The target is a DUF3303 domain-containing protein from bacteria, and the sequence used here may be just one domain of it. The site is a mostly helical surface, rich in acidic side chains, bordered by a strand and a loop.

The target sequence is: MALYVAFFRFKPGTNVLQGLEAFERRKTFRHPRQARVLAELWVNAPEGLPQVVLAWEADDEGPGDYYEAAWGDLFDITIAPATLPVSELPADLPESLRQQLK

The starting binder is a 123-residue nanobody (VHH): QVQLQESGGGLVQAGGSLRLSCTTSGRTSSIRAISWFRQAPGEEREFVGAIILRIDATYYADSVKGRFTISRDNAKNTFYLQMNSLKTEDTAVYYCAAGVKGSDSPNLRLSYWGQGTQVTVSS

Predicted starting complex, target first:
Amino acid sequence: MALYVAFFRFKPGTNVLQGLEAFERRKTFRHPRQARVLAELWVNAPEGLPQVVLAWEADDEGPGDYYEAAWGDLFDITIAPATLPVSELPADLPESLRQQLK
Amino acid sequence: QVQLQESGGGLVQAGGSLRLSCTTSGRTSSIRAISWFRQAPGEEREFVGAIILRIDATYYADSVKGRFTISRDNAKNTFYLQMNSLKTEDTAVYYCAAGVKGSDSPNLRLSYWGQGTQVTVSS
């Protein structure tokens, strides 16, 4: 399993009606079963930030290809591999396993 | 450098079937996905379905799931949208789009679009 993050930015020149279309399409959109979604955030912030931030776990790039295929007409999508901070190990992790981790 | 042309549209009665084709040419080996969209007059463009070639997976919008099927014929560089149990609300111009991997990114882009083909479903 690997971690991914995606940033969705409306294509240049997107108008209010296209923004409403994204909302309507989201109502019936289903994430692919190959993606374990960690976060999906629709950002209500000004210029310089993406309108949607999505993070997931998957075995490969398949879910990223799916997101582009389903949303790439409305959004410019940037996908990157991601990691979690190592210093944030779960408190209930068995001590023997904690000793094996870097 | 990829060209797409939709065909197979027309007039069909509700409950009927129609098969659309998306014929690809040019640098077709660069295609990683084919997406189908539709747009009725005065309506927003709607995602219909896609085929992701690398994982050989198909995805469909809820409104068409179970009625529409995407397939391909690699020998003809053609992708198909089989539409069964058609309803009047399926009336739209149907577009195919090709996803290709950009040289500056690991993810694909929907960079190439066909001109569209009209489907009209009469009651």

Residues are numbered sequentially along each chain, not by an antibody scheme. Every structure and outcome here is a computed view of the interface, not a laboratory result.

In the starting model, the binder's CDR2 lies over the target helix that carries Glu61, Asp65 and Tyr66. CDR3 spans target Glu68 and the strand at Ile77 and Ile79, while the framework reaches target Arg25, Arg30 and Asp73. Each variant is made from, and compared with, the current lead, which at first is this starting nanobody.

I52W/R54K/Y59W appears detrimental to predicted binding. In the current lead, binder Ile52 rests against target Asp65 and Tyr66, binder Arg54 forms a salt bridge with target Glu61, and binder Tyr59 meets target Pro32 and Tyr66. The variant cannot be placed reliably on the target. Two tryptophans may crowd this surface, but their effects cannot be separated from that of the lysine.

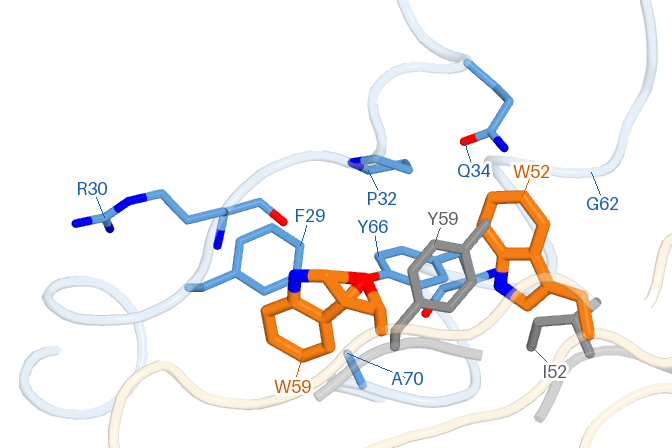
Y59W and I52W are shown near target Pro32, Gly62 and Tyr66, with old side chains in gray, new ones in orange and target residues in blue. These views use one predicted model apiece and draw its polar contacts as dashes; some don't hold up in repeat predictions, and the text doesn't count them.

With I52N in place, the binder is predicted to hold the target more loosely, and its position is uncertain. Asparagine is close to isoleucine in size but polar, so it probably makes a poorer partner for the ring of target Tyr66.

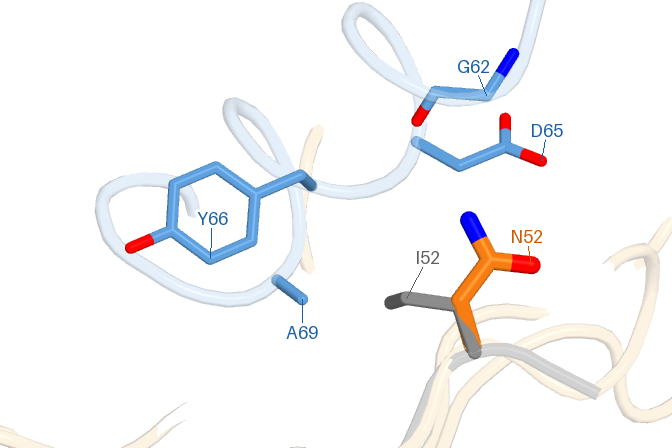
I52N is overlaid on the earlier design's pose, beside target Asp65 and Tyr66.

For the I52H variant, the computed strength of binding shrinks. Histidine offers a ring to target Tyr66, yet no dependable arrangement emerges. Together with the asparagine result, this suggests that binder position 52 prefers an aliphatic side chain to a polar one.

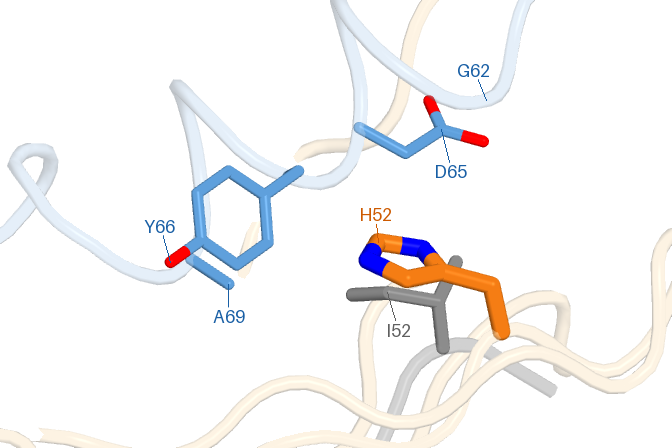
I52H is shown with target Gly62, Asp65, Tyr66 and Ala69.

S35D is predicted to harm binding. Binder Ser35 sits against target Ala69 and hydrogen bonds to its backbone, whereas the aspartate variant has no settled pose. A carboxylate is larger than a hydroxyl, cannot normally donate a hydrogen bond and is costly to bury, any of which could count against it beside an acidic helix.

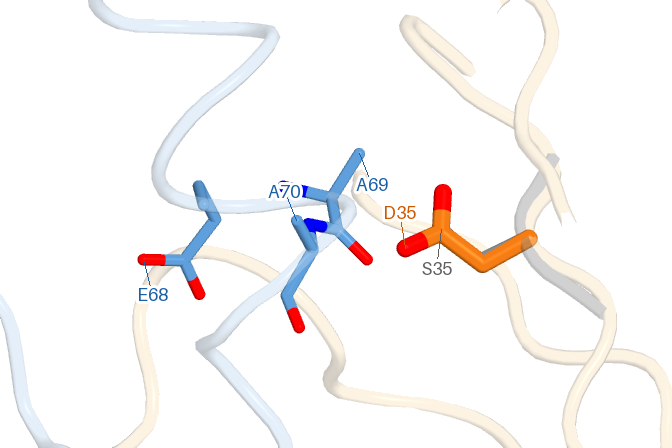
S35D is overlaid on the earlier design's pose, next to target Glu68, Ala69 and Ala70.

Once A33V/A50W/I55Q is introduced, the binder is expected to bind more weakly. Binder Ala33 and Ala50 only graze target Ala69, and binder Ile55 lies against target Gly62. The variant yields no trustworthy contacts. There may be too little room over the helix for larger residues, though the polar glutamine could also be responsible.

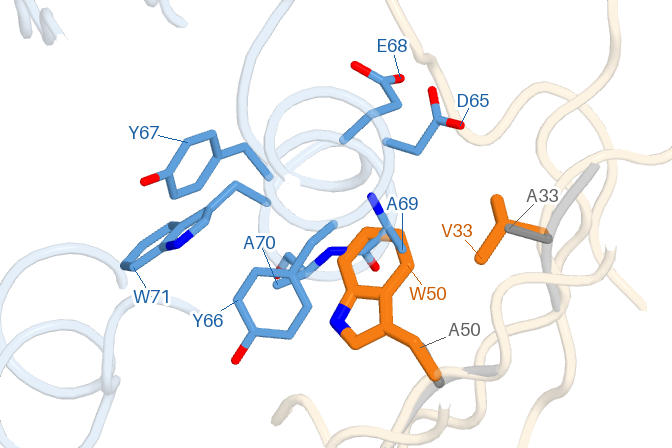
A50W and A33V are overlaid on the earlier design's pose, along target Asp65 through Trp71.

For the N107D variant, predicted affinity falls. Binder Asn107 hydrogen bonds to the backbone of target Ile77 and leans on target Ile79. With aspartate, the complex is no longer well defined. The two side chains have nearly the same shape, so the likely cause is the added charge or the loss of the amide as a hydrogen bond donor.

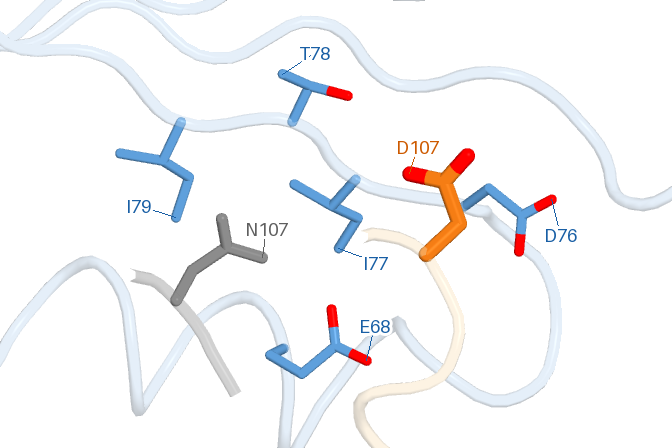
N107D is overlaid on the earlier design's pose, near target Glu68, Ile77 and Ile79.

G102V/P106L/L108I appears highly beneficial to predicted binding, and it replaces the starting nanobody as the current lead. Where binder Pro106 only brushes target Ile79, Leu106 settles against target Tyr4, Ile79, Ala80 and Pro81, a largely nonpolar patch well suited to leucine. Binder Ile108 meets target Asp65 and Glu68 as Leu108 does, and binder position 102 has no lasting contact before or after. Leu106 supplies the visible gain, but this variant cannot apportion credit among the three mutations.

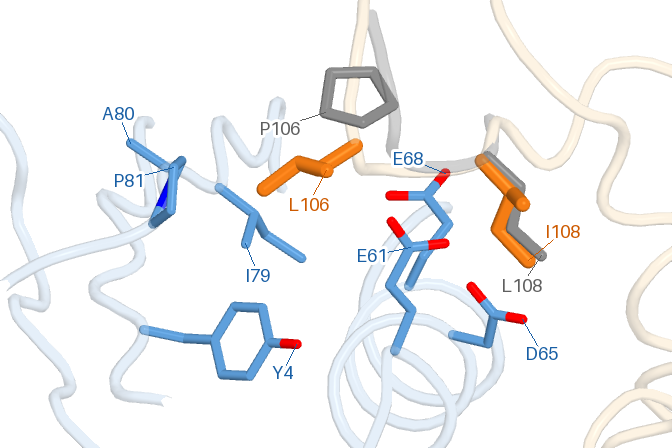
P106L and L108I are shown with target Tyr4, Asp65, Glu68, Ile79 and Pro81.

With S35A/I52V/I108L in place, the binder is predicted to bind much more loosely. Binder Ala35 lacks the hydroxyl that bonds to the backbone of target Ala69. Binder Val52 keeps the partners of isoleucine, while Leu108 stays against target Asp65 but exchanges its packing with target Glu68 for a hydrogen bond from its own backbone. Framework contacts also slip, including the salt bridge from binder Arg45 to target Asp73, so several losses could contribute.

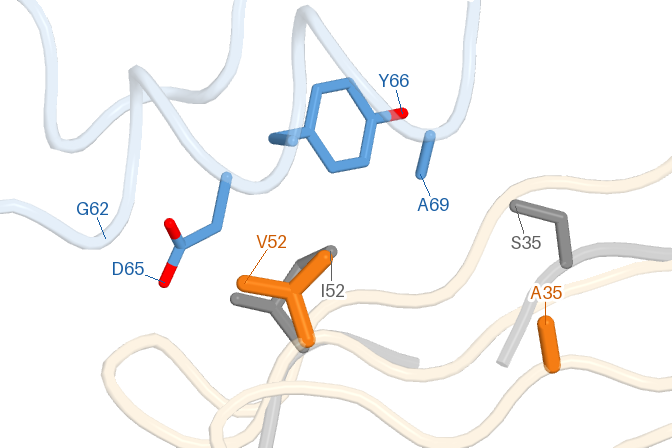
I52V and S35A are shown with target Gly62, Asp65, Tyr66 and Ala69.

For the R32Y/N107E/L110I variant, modelled binding strength drops sharply, and no reliable pose remains. In the current lead, binder Arg32 forms salt bridges with target Glu61 and Asp65. Removing that charge and replacing binder Asn107 with an acid plausibly makes a poorer match to this acidic site. Isoleucine may also disturb the fit of binder position 110 against target Glu68, Ala69 and Gly72.

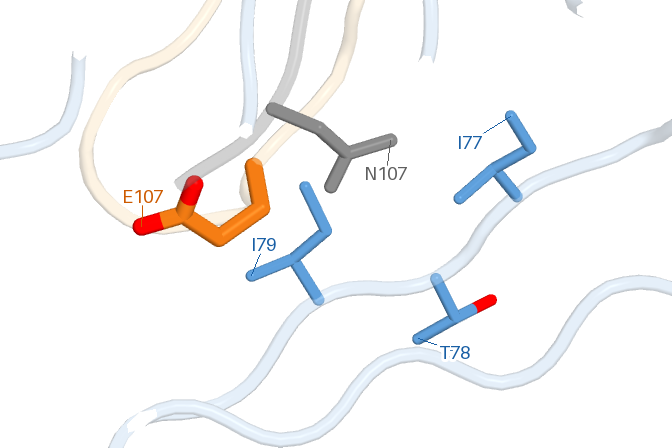
N107E is overlaid on the earlier design's pose, beside target Ile77, Thr78 and Ile79.

L110Y appears strongly detrimental to computed binding. Binder Leu110 nestles against target Glu68, Ala69 and Gly72, and its backbone hydrogen bonds to that glutamate. The variant's placement is uncertain. Small target residues let leucine approach the helix closely, and a long, rigid tyrosine probably cannot take the same seat.

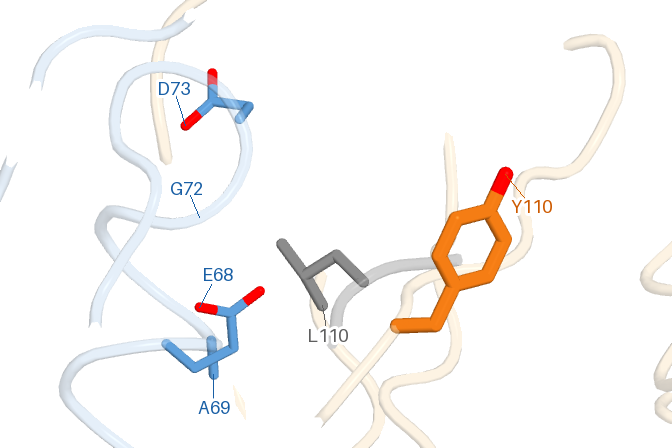
L110Y is overlaid on the earlier design's pose, by target Glu68, Ala69, Gly72 and Asp73.

Once I108H is introduced, the binder is expected to hold the target far less tightly. Binder Ile108 lies against target Asp65 and Glu68, and histidine gives no credible pose in its place. Although these neighbours are acidic, the contact may depend on fitting their carbon atoms, which a flat, polar and often uncharged ring could do poorly.

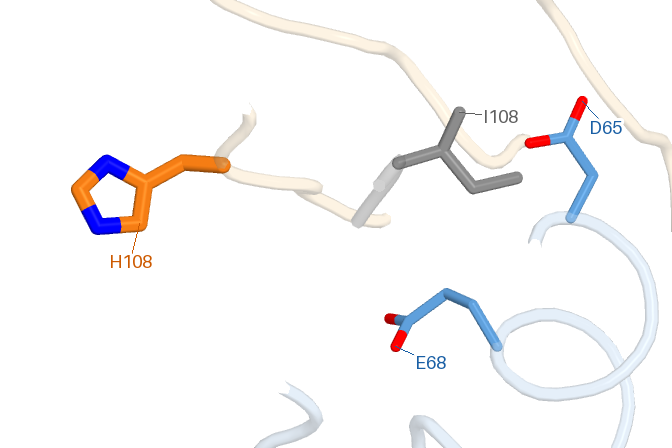
I108H is overlaid on the earlier design's pose, with target Asp65 and Glu68.

For the I52P/L106T/R109S variant, predicted affinity falls steeply. Binder Thr106 touches target Glu61 and hydrogen bonds to the backbone of target Ile79, but gives up leucine's hold on the nonpolar patch. Binder Ser109 loses both the arginine's salt bridge with target Glu68 and its hydrogen bond to the backbone of target Ile77. Binder Pro52 still meets target Asp65 and Tyr66. New contacts elsewhere, such as a salt bridge from binder Arg54 to target Asp65, apparently do not compensate.

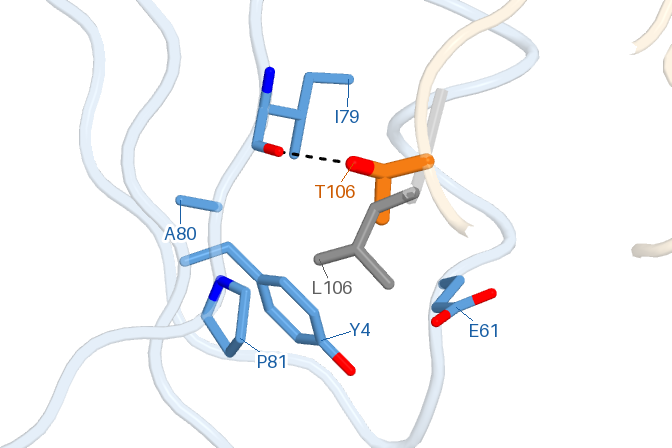
L106T is shown with target Tyr4, Glu61, Ile79, Ala80 and Pro81.

V102N/L106P/I108L is predicted to be very damaging to binding. Restored to proline, binder position 106 no longer holds target Tyr4, Ile79, Ala80 or Pro81. Binder Leu108 keeps target Asp65 and Glu68 as neighbours, and binder Asn102 makes no persistent contact. The uncovered patch is an appealing explanation, although the other two mutations may share the blame.

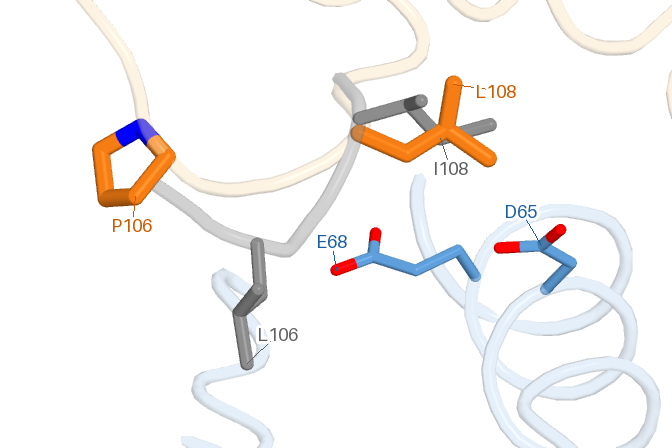
L106P and I108L are shown near target Asp65 and Glu68, with the old binder overlaid on the new pose.

With I108L alone, the binder is predicted to bind much more weakly, and its contacts with target Asp65 and Glu68 can no longer be assigned reliably. The two residues are isomers, so this lead seems to depend on shape at position 108, perhaps because isoleucine's branch next to the backbone steadies CDR3. This mutation could account for much of the loss in the two earlier variants that contain it.

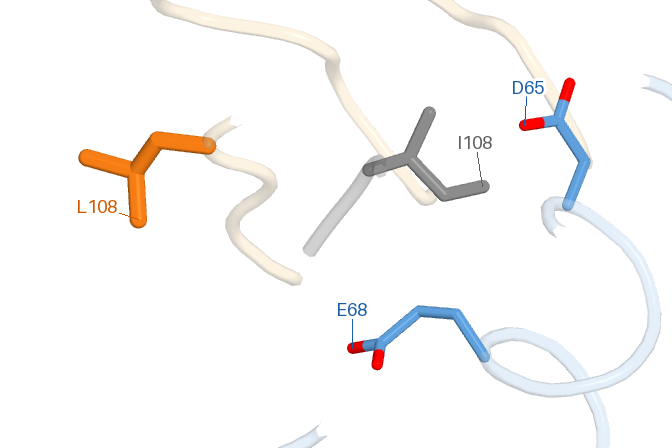
I108L is overlaid on the earlier design's pose, beside target Asp65 and Glu68.

For the S30D/V102G/N107S variant, the computed strength of binding shrinks greatly. Binder Ser107 only skims target Ile77 and Ile79, without asparagine's hydrogen bond, and binder Arg109 loses its salt bridge with target Glu68. Serine may be too short to anchor the loop to the strand. Binder positions 30 and 102 have no stable target partners, but indirect effects remain possible.

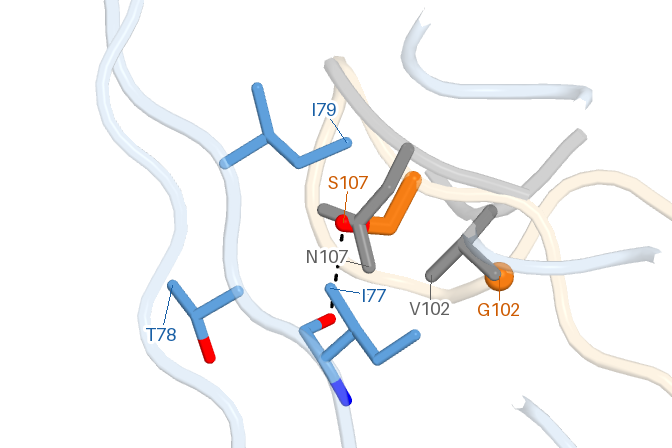
N107S and V102G are shown with target Ile77, Thr78 and Ile79.

S111A appears beneficial to predicted binding and joins the current lead. Neither serine nor alanine at binder position 111 consistently touches the target. The model even loses the hydrogen bond from binder Asn107 to target Ile77 and the salt bridge from binder Arg109 to target Glu68. The contacts do not explain the gain.

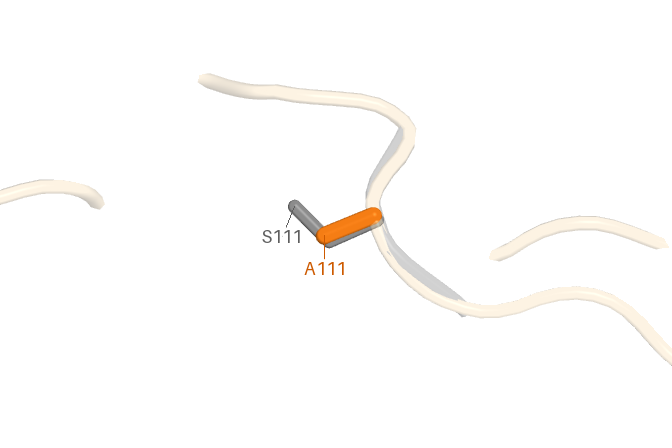
S111A is shown with no target residue near enough to draw.

Once S30D is added by itself, the binder is expected to bind more loosely. Binder position 30 has no regular contact with the target in either form, so no lost interaction accounts for this. Longer-range repulsion from the acidic site is one possibility, and a change in CDR1 shape is another.

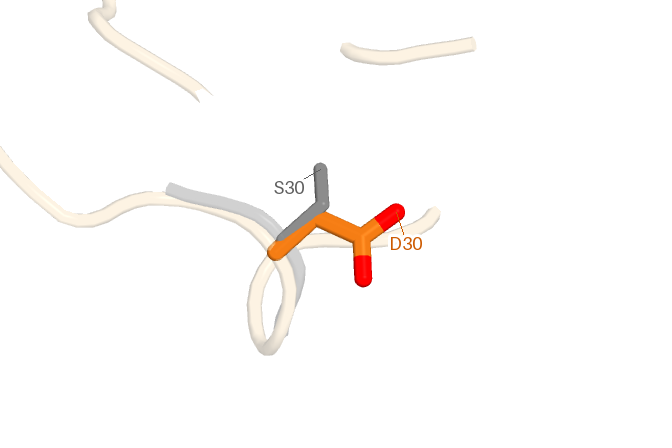
S30D is shown without target residues, as none lies close enough.

For the L53W variant, the predicted strength of binding grows, and the mutation is carried into the current lead. Binder Trp53, like leucine, has no sustained contact with the target. Nearby, binder Ile55 gains a hydrogen bond from its backbone to target Gln34 and a contact with target Pro63. Binder Glu44 reaches target Leu17, while binder Phe47 and Ala50 let go of target Tyr66. The tryptophan may act indirectly, by changing how CDR2 sits.

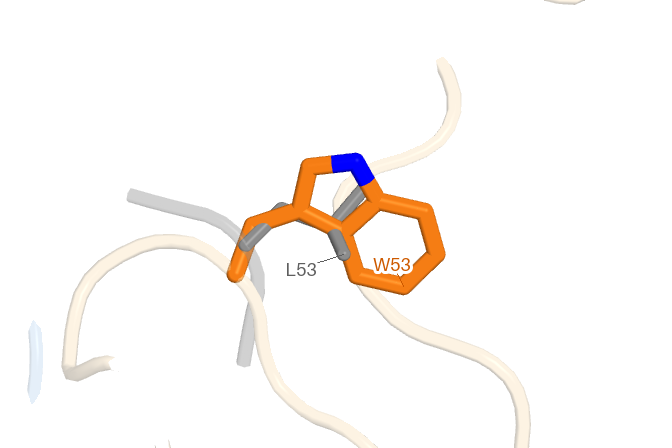
L53W is shown with no target residue within drawing range.

I52T/L106P/N107R appears detrimental to modelled binding and is not kept. Binder Thr52 retains target Asp65 and Tyr66 but loses Ala69. Binder Pro106 touches only target Glu61, leaving the nonpolar patch, and binder Arg107 makes glancing contact with the strand without bonding to target Ile77. Each mutation removes an interaction, so none can be singled out.

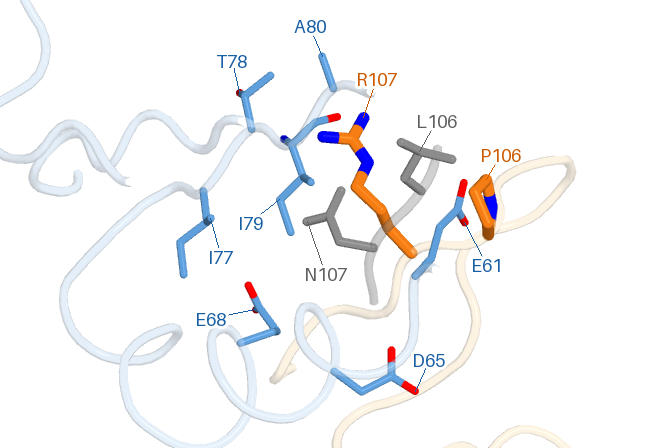
L106P and N107R are shown with target Glu61, Ile77, Thr78 and Ile79.

The best design overall carries L53W/G102V/P106L/L108I/S111A. It is predicted to bind far better than the starting nanobody, and its interface is modelled with confidence.

Its sequence is: QVQLQESGGGLVQAGGSLRLSCTTSGRTSSIRAISWFRQAPGEEREFVGAIIWRIDATYYADSVKGRFTISRDNAKNTFYLQMNSLKTEDTAVYYCAAGVKVSDSLNIRLAYWGQGTQVTVSS

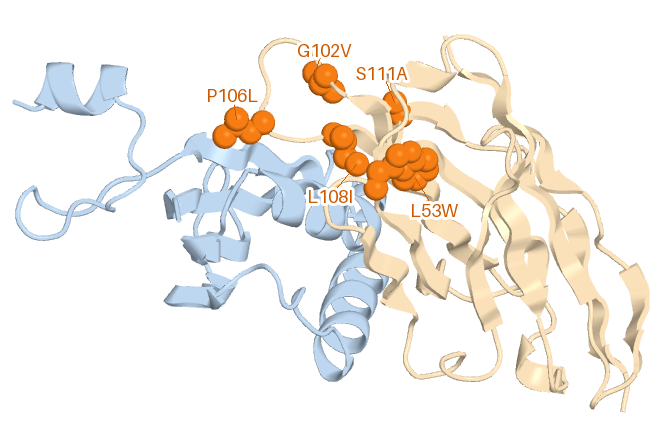
The whole final complex is shown with the target in pale blue, the binder in pale orange and the side chains that differ from the start as orange spheres.

The predictions favor a binder whose CDR3 grips both the acidic helix and the adjoining strand. At binder position 106 they favor leucine, covering target Tyr4, Ile79, Ala80 and Pro81, though this position is never changed alone. Single mutations give firmer support to binder Ile108 against target Asp65 and Glu68, binder Leu110 over target Ala69 and Gly72, and the neutral amide of binder Asn107 at the backbone of target Ile77. Binder Arg109 links helix and strand through target Glu68 and Ile77.

Outside CDR3, the models favor a small hydroxyl at binder position 35 for the backbone of target Ala69, and isoleucine at binder position 52 beside target Tyr66. The final interface also keeps salt bridges from binder Arg45, Arg54 and Asp62 to target Asp73, Glu61 and Arg30, respectively, though none is tested in isolation. Binder Trp53 and Ala111 improve predicted binding without a lasting contact of their own. In the binder, the predictions argue against new acids at positions 30, 35 and 107, polar replacements at 52, tyrosine at 110, and histidine or even leucine at 108.